The target is a bacterial HEPN domain-containing protein, possibly a single domain of it.

Target sequence: MEIAKANESLNAAEHCYTEGLYNSSVSRAYYSMYQAAQAALEAAGLKRAEWTHGGLHATFANELTRRRKLYSSFLARDLNVVQDLRHTADYRDSDVSKRQATRALAKAREFVSLIKKGMSNG

Starting minibinder: MSIEDVELDEEDDKAFSAAAKVYGKLMDEGIPFNEENFVKEMVKLGYSEDSASAIYTVYKIRFFLDPNAEENKKAYLEALEKFRASR

The two are predicted to dock like this:
Amino acid sequence: MEIAKANESLNAAEHCYTEGLYNSSVSRAYYSMYQAAQAALEAAGLKRAEWTHGGLHATFANELTRRRKLYSSFLARDLNVVQDLRHTADYRDSDVSKRQATRALAKAREFVSLIKKGMSNG
Amino acid sequence: MSIEDVELDEEDDKAFSAAAKVYGKLMDEGIPFNEENFVKEMVKLGYSEDSASAIYTVYKIRFFLDPNAEENKKAYLEALEKFRASR
């Protein structure tokens, strides 16, 4: 996974947000974080042929934030929070608000930025 | 004090590892993340219901809630002590 693909997903999330498409914006924000987390795992030597979402979340939290302490556990929390918001948005009676999308985008920007820094300092 | 500064012993660490995997399993299976579903999975891994319930609280606060809120810090420390007492 190239970290630049996380930037492309983040740009798509910003575009959806500007268009008022808040469910789509959060979905793209989560995907940018997922791609960045995958890139960080691969840089740490933890590449898999395929990740499930749960497998990636568990491995990122356990290996990169808790055991190796390469990243703050707050990044694992933010990954969980934005995923949970995205999952809620998949149900018709739980649309994402502008405020929620704004916060999810902020989390995604910080997440991708800190992963880039962590990979460059290695 | 941040809850990230709280020292985790080896058994705490194993429980956090298991909790992350259970959360990931529930996510992949499309099963809601809640105490009931989490405890059922942790019991399959050999944890008592009391230990699993305490770990649910610890994990939820650390990985879903605001850990800087004073009520959450208090609940986290209490749940961690309950886990340590029950294992």

All structures and binding effects here are predictions from modelled interfaces, not measurements.

Round 1 makes D13->W in the binder's first helix, where the aspartate forms a salt bridge with target R66. The substitution is predicted to destabilize the complex, and no reliable binding mode emerges. Tryptophan probably suits this arginine-rich patch poorly because it brings bulk and no negative charge.

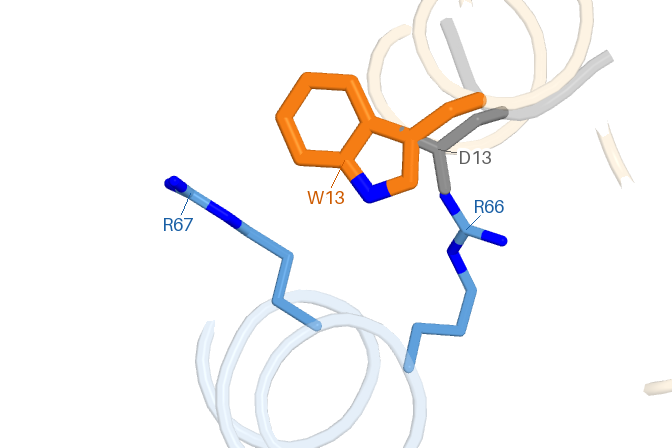
D13->W beside target R66 and R67, with the old side chain gray, the new one orange and target residues blue. Each close-up shows one of several predicted models, with close polar atoms joined by dashes; the discussion ignores those that don't recur across predictions.

Round 2 makes R62->E in the binder's third helix, where the arginine only grazes target S73 and R77. The variant is more likely to bind, by the model, and becomes the current lead. The glutamate rests against target S73, while binder P67 leaves target F74. No new salt bridge appears, so the benefit may come from removing a positive charge near the target's arginines.

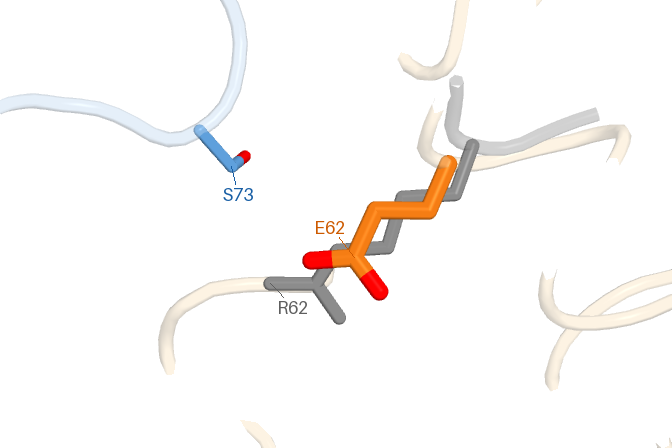
R62->E with target S73.

Round 3 tries E4->L/F63->K/L65->M. In the current lead, E4 hydrogen-bonds to target S72 and S73, F63 lies against target A61 and A76, and the backbones of F63 and L65 bond to target N80 and R77, respectively. The model predicts strong destabilization and cannot place the binder with confidence. Lysine seems a poor partner for two alanines, though any of the substitutions could be responsible.

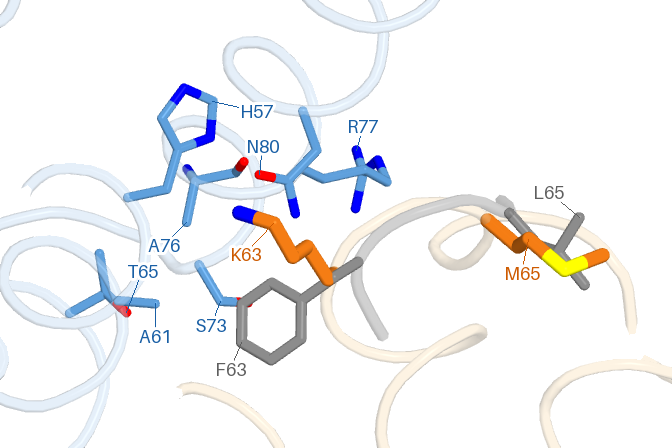
F63->K/L65->M overlaid on the earlier design's pose, near target A61, A76, R77 and N80.

Round 4, M27->D/F63->Q/L65->Y, changes the same F63 and L65 along with a first-helix methionine that nestles against target H53, G54, H57 and Q83. This design is far less likely to bind, by the model, and has no dependable pose. Making both 27 and 63 polar plausibly strips away nonpolar contact in separate parts of the interface.

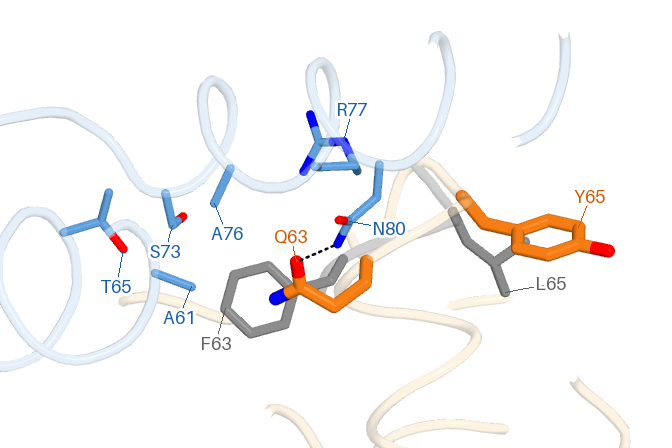
F63->Q/L65->Y near target A61, A76, R77 and N80.

Round 5 tests S17->D/E62->M/A69->V. Binder S17 hydrogen-bonds to target N62, R66 and R67, E62 touches target S73, and A69 has no steady partner. Predicted stability is essentially unchanged, so the current lead stays. D17 keeps a bond to target N62 and forms salt bridges with both arginines, but also sits near target E63, whose like charge may offset the gain. M62 still touches target S73, suggesting that this position need not be acidic.

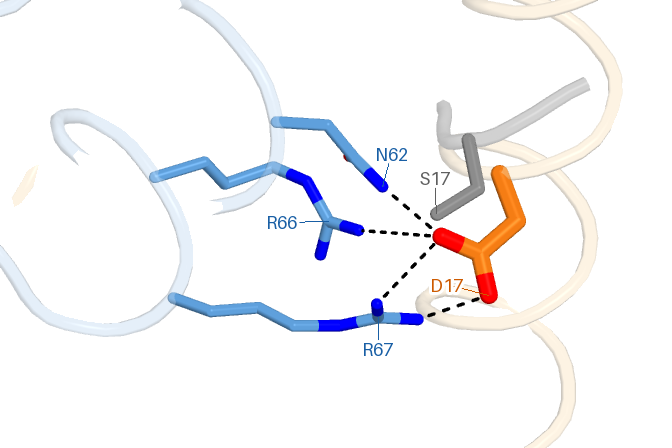
S17->D with target N62, R66 and R67.

Round 6 combines D13->E/F64->G/L65->S. In the current lead, D13 pairs with target R66 and R67, F64 leans on target N80, and the L65 backbone bonds to target R77. The set is predicted to destabilize the complex severely. E13 pairs only with target R66, G64 just brushes target R77, and S65 makes no lasting contact. Binder L8, E62 and F63 also lose contacts. Glycine removes a ring and may loosen the third helix, but its share of the damage is unknown.

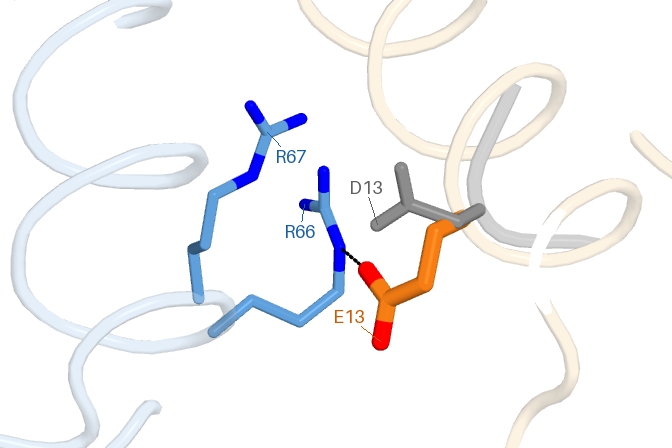
D13->E with target R66 and R67.

Round 7 makes Y23->W, replacing a first-helix tyrosine that rests on target N80. By the model, the variant is less likely to bind. The tryptophan reaches target H57 as well as N80, but binder S17 loses its backbone bond to target N62. The larger ring may shift how the helix sits in this design.

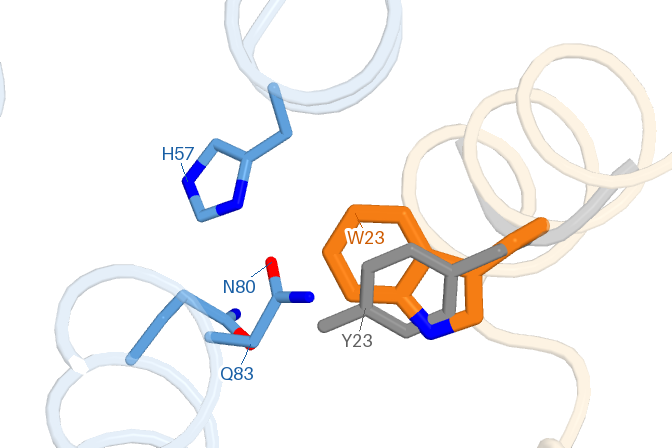
Y23->W near target H57, N80 and Q83.

Round 8 introduces F16->L/K21->S/F63->D. Binder F16 lies along target R66, K21 skims target A58, and F63 covers target A61 and A76. Together the substitutions are predicted to destabilize the complex. L16 still meets target R66, S21 bonds to target N62, and binder E62 gains a salt bridge with target R66. However, D63 bonds to target N80 without covering the alanines, and binder E4 and L8 lose contacts. The added polar interactions apparently do not repay these losses.

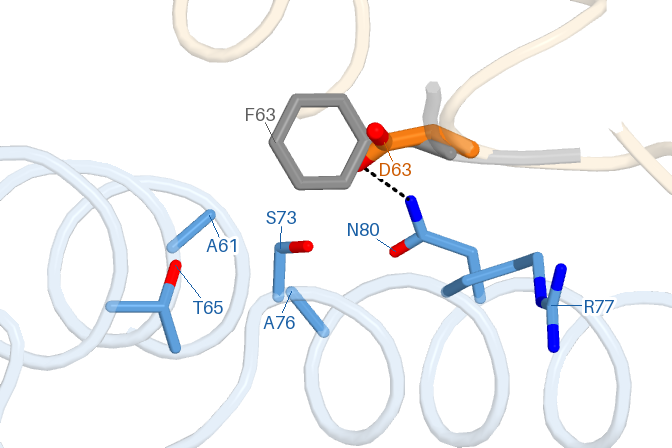
F63->D among target A61, S73, A76 and N80.

Round 9 brings K14->A/S17->T/Y59->F. Binder K14 has no steady partner, S17 bonds to target N62, R66 and R67, and Y59 is at the fringe of target N80. The combination is predicted to stabilize the complex and becomes the current lead. T17 bonds to target N62 and R66, while A14 and F59 make no persistent contact. Binder D13 adds a backbone bond to target R66, A20 settles against target N62, and Y23 bonds to target N80, although L8 slips from target R66. The first helix may be better seated, but no substitution can be credited individually.

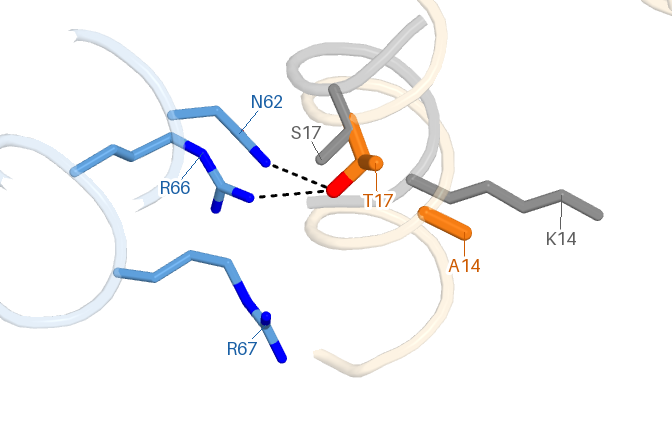
S17->T/K14->A near target N62, R66 and R67.

Round 10 makes T57->I at a third-helix position with no steady target contact. The design is about as likely to bind as before, by the model, and is not kept. Isoleucine also stays clear of the target, which probably explains the indifference.

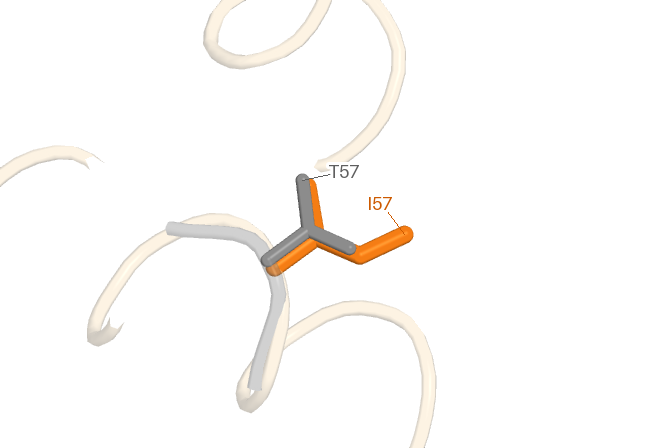
T57->I, with no target residue close enough to draw.

Round 11 tries E4->Y/M27->Y/F64->L. The E4 backbone now bonds to target K69, M27 sits against target H53, G54, H57 and Q83, and F64 touches target N80. Destabilization is predicted. Y4 has no steady contact, Y27 gains a hydrogen bond to target Q83 but loses H57, and L64 still meets target N80. Binder Y23 also stops leaning on target N80. A rigid ring at 27 may fit less closely than flexible methionine, though that change is not isolated.

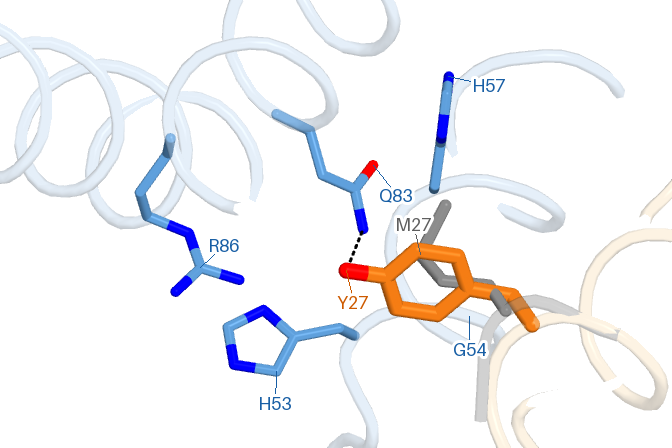
M27->Y near target H53, G54, H57 and Q83.

Round 12 tests E10->P/Y23->W/A69->D. Binder E10 and A69 have no steady target contact, while Y23 both rests on and hydrogen-bonds to target N80. The model finds this variant more likely to bind, making it the current lead. W23 spreads across target H57, A58 and N80, and binder P67 touches target F74 again, while E62 loses a backbone bond to target R77. P10 and D69 stay off the interface.

Tryptophan alone was unfavorable in round 7, so context evidently matters. The round 9 substitutions may help accommodate it, proline may steady the start of the first helix, or D69 may complement the target's positive charge from a distance. The contacts do not settle which.

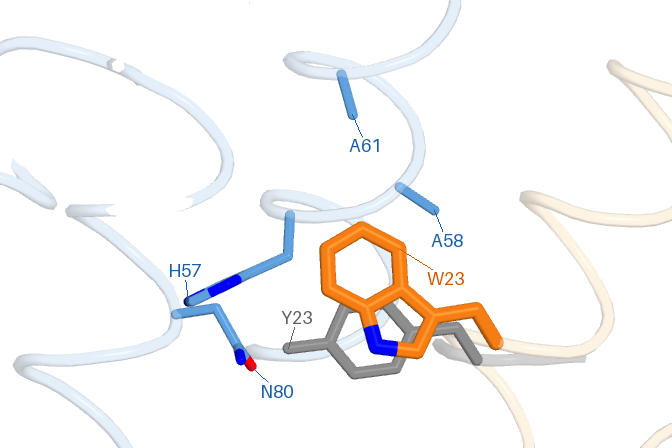
Y23->W with target H57, A58, A61 and N80.

Round 13 makes A20->V/G24->M/P67->Q. Binder A20 sits against target N62, G24 lightly touches target G54 and A58, and the loop residue P67 meets target F74. A large destabilization is predicted, with no trustworthy pose. Bigger side chains at 20 and 24 may hold the helix away from the target, and losing the proline could also contribute.

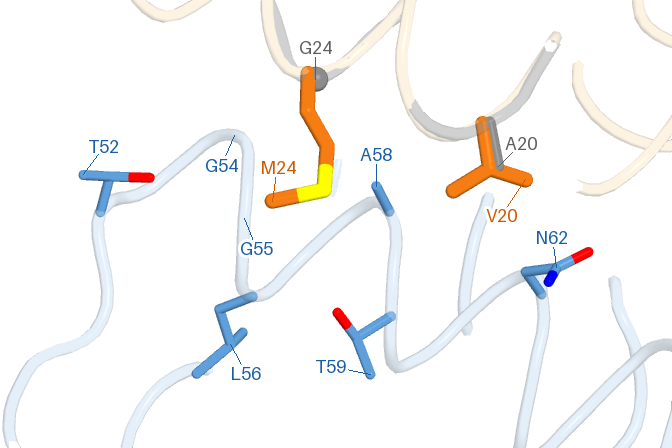
A20->V/G24->M overlaid on the earlier design's pose, near target G54, G55, A58 and N62.

Round 14 combines D13->E/A20->M/E62->Q. Binder D13 pairs with target R66 and R67, A20 touches target N62, and E62 now only skirts target R66 and S73. Binding is much less likely, by the model. E13 keeps both salt bridges, M20 reaches target A58, A61 and N62, and Q62 lies against target R66. Yet binder T17 loses its bonds to target N62 and R66, suggesting that the longer side chains at 13 or 20 displace the helix.

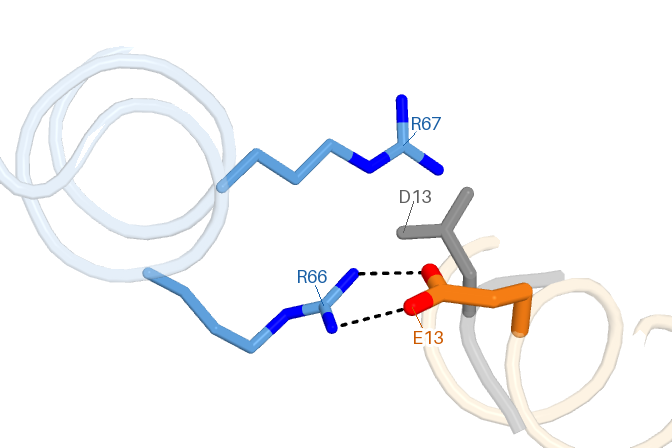
D13->E with target R66 and R67.

Round 15 introduces L8->D/T17->H/D28->T. Binder L8 grazes target R66, T17 bonds to target N62 and R66, and D28 bonds to target T52 and the backbone of G54. The substitutions are predicted to destabilize the complex greatly, leaving the pose uncertain. Histidine may be too large for a site that accepts serine, threonine and aspartate, and threonine at 28 may not reproduce the carboxylate's hydrogen bonds.

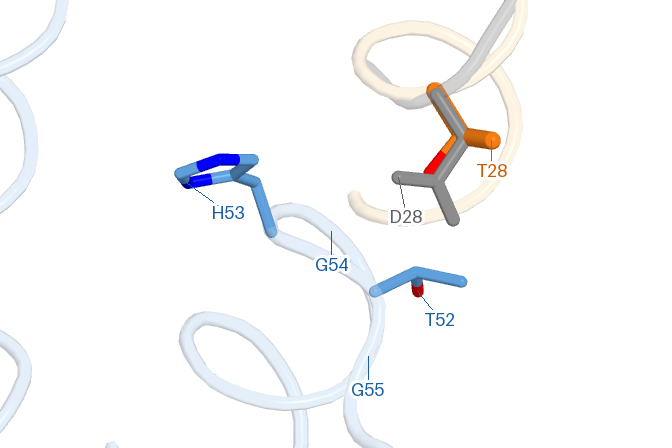
D28->T overlaid on the earlier design's pose, beside target T52, H53, G54 and G55.

Round 16 tries T17->S/E62->D/F63->L. Binder T17 bonds to target N62 and R66, E62 lightly touches target R66 and S73, and F63 covers target A61, S73 and A76. The resulting design is less likely to bind, by the model. S17 keeps both hydrogen bonds, but D62 and L63 offer only backbone bonds to target R77. Losing the ring's coverage is a plausible cause, hinting that hydrophobicity alone is not enough at 63.

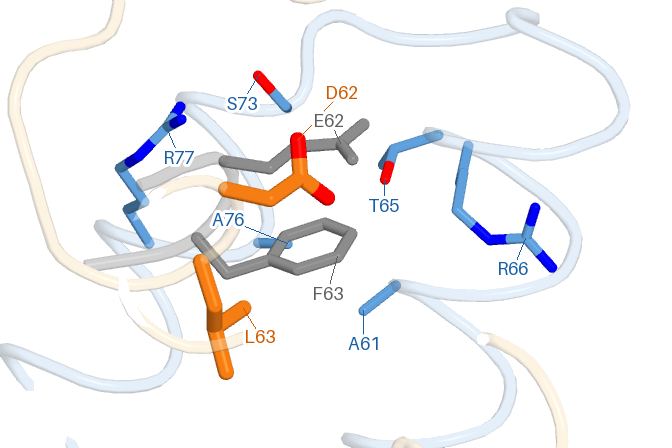
F63->L/E62->D near target A61, R66, S73, A76 and R77.

Round 17 makes D13->Q, replacing the aspartate that pairs with target R66 and R67. This is predicted to destabilize the complex. Glutamine only brushes target R67, and binder T17 loses its bond to target R66. New bonds from binder E4 to target S72 and S73 do not compensate. Since this substitution stands alone, it supports a role for the negative charge.

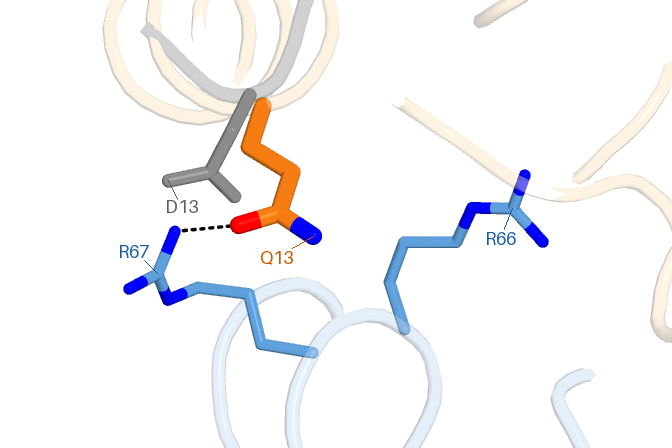
D13->Q with target R66 and R67.

The best design is the lead from round 12, carrying E10->P/K14->A/S17->T/Y23->W/Y59->F/R62->E/A69->D. Its interface is modelled with confidence, and it is far more likely to bind than the starting design, by the model.

Final minibinder: MSIEDVELDPEDDAAFTAAAKVWGKLMDEGIPFNEENFVKEMVKLGYSEDSASAIYTVFKIEFFLDPNDEENKKAYLEALEKFRASR

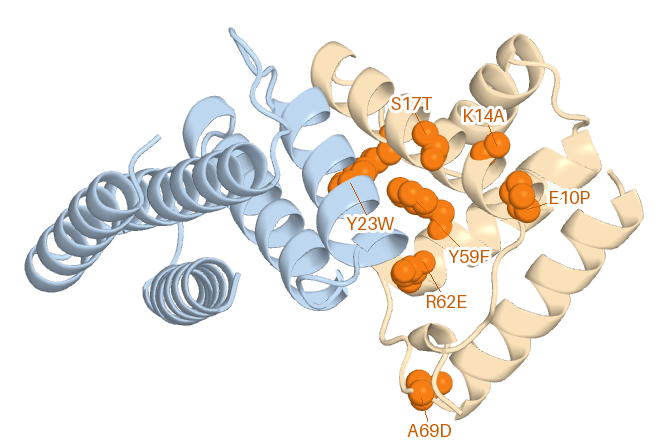
The final complex, with the target pale blue, the binder pale orange and side chains that differ from the start as orange spheres.

Against this target, the predictions favor a short acidic side chain at binder position 13, facing target R66 and R67, and a small hydrogen-bonding residue such as threonine at 17, facing target N62 and R66. The best design also keeps F16 along target R66, small residues at 20 and 24, flexible M27 against target H53, G54 and H57, and D28 bonded to target T52 and G54. Position 23 takes an aromatic ring at target N80, with tryptophan favored only alongside other substitutions. From the third helix and following loop, the predictions favor F63 over target A61, S73 and A76, the L65 backbone at target R77, and P67 at target F74.

The clearest things to avoid, each tested singly, are losing the charge at 13 and placing arginine at 62. Combined substitutions also argue, less directly, against bulk at 17, 20 or 24, a polar residue at 27, and giving up the rings at 63 and 64. Extra contacts do not reliably improve the prediction, especially when they come at the cost of the hydrogen bonds made by binder position 17.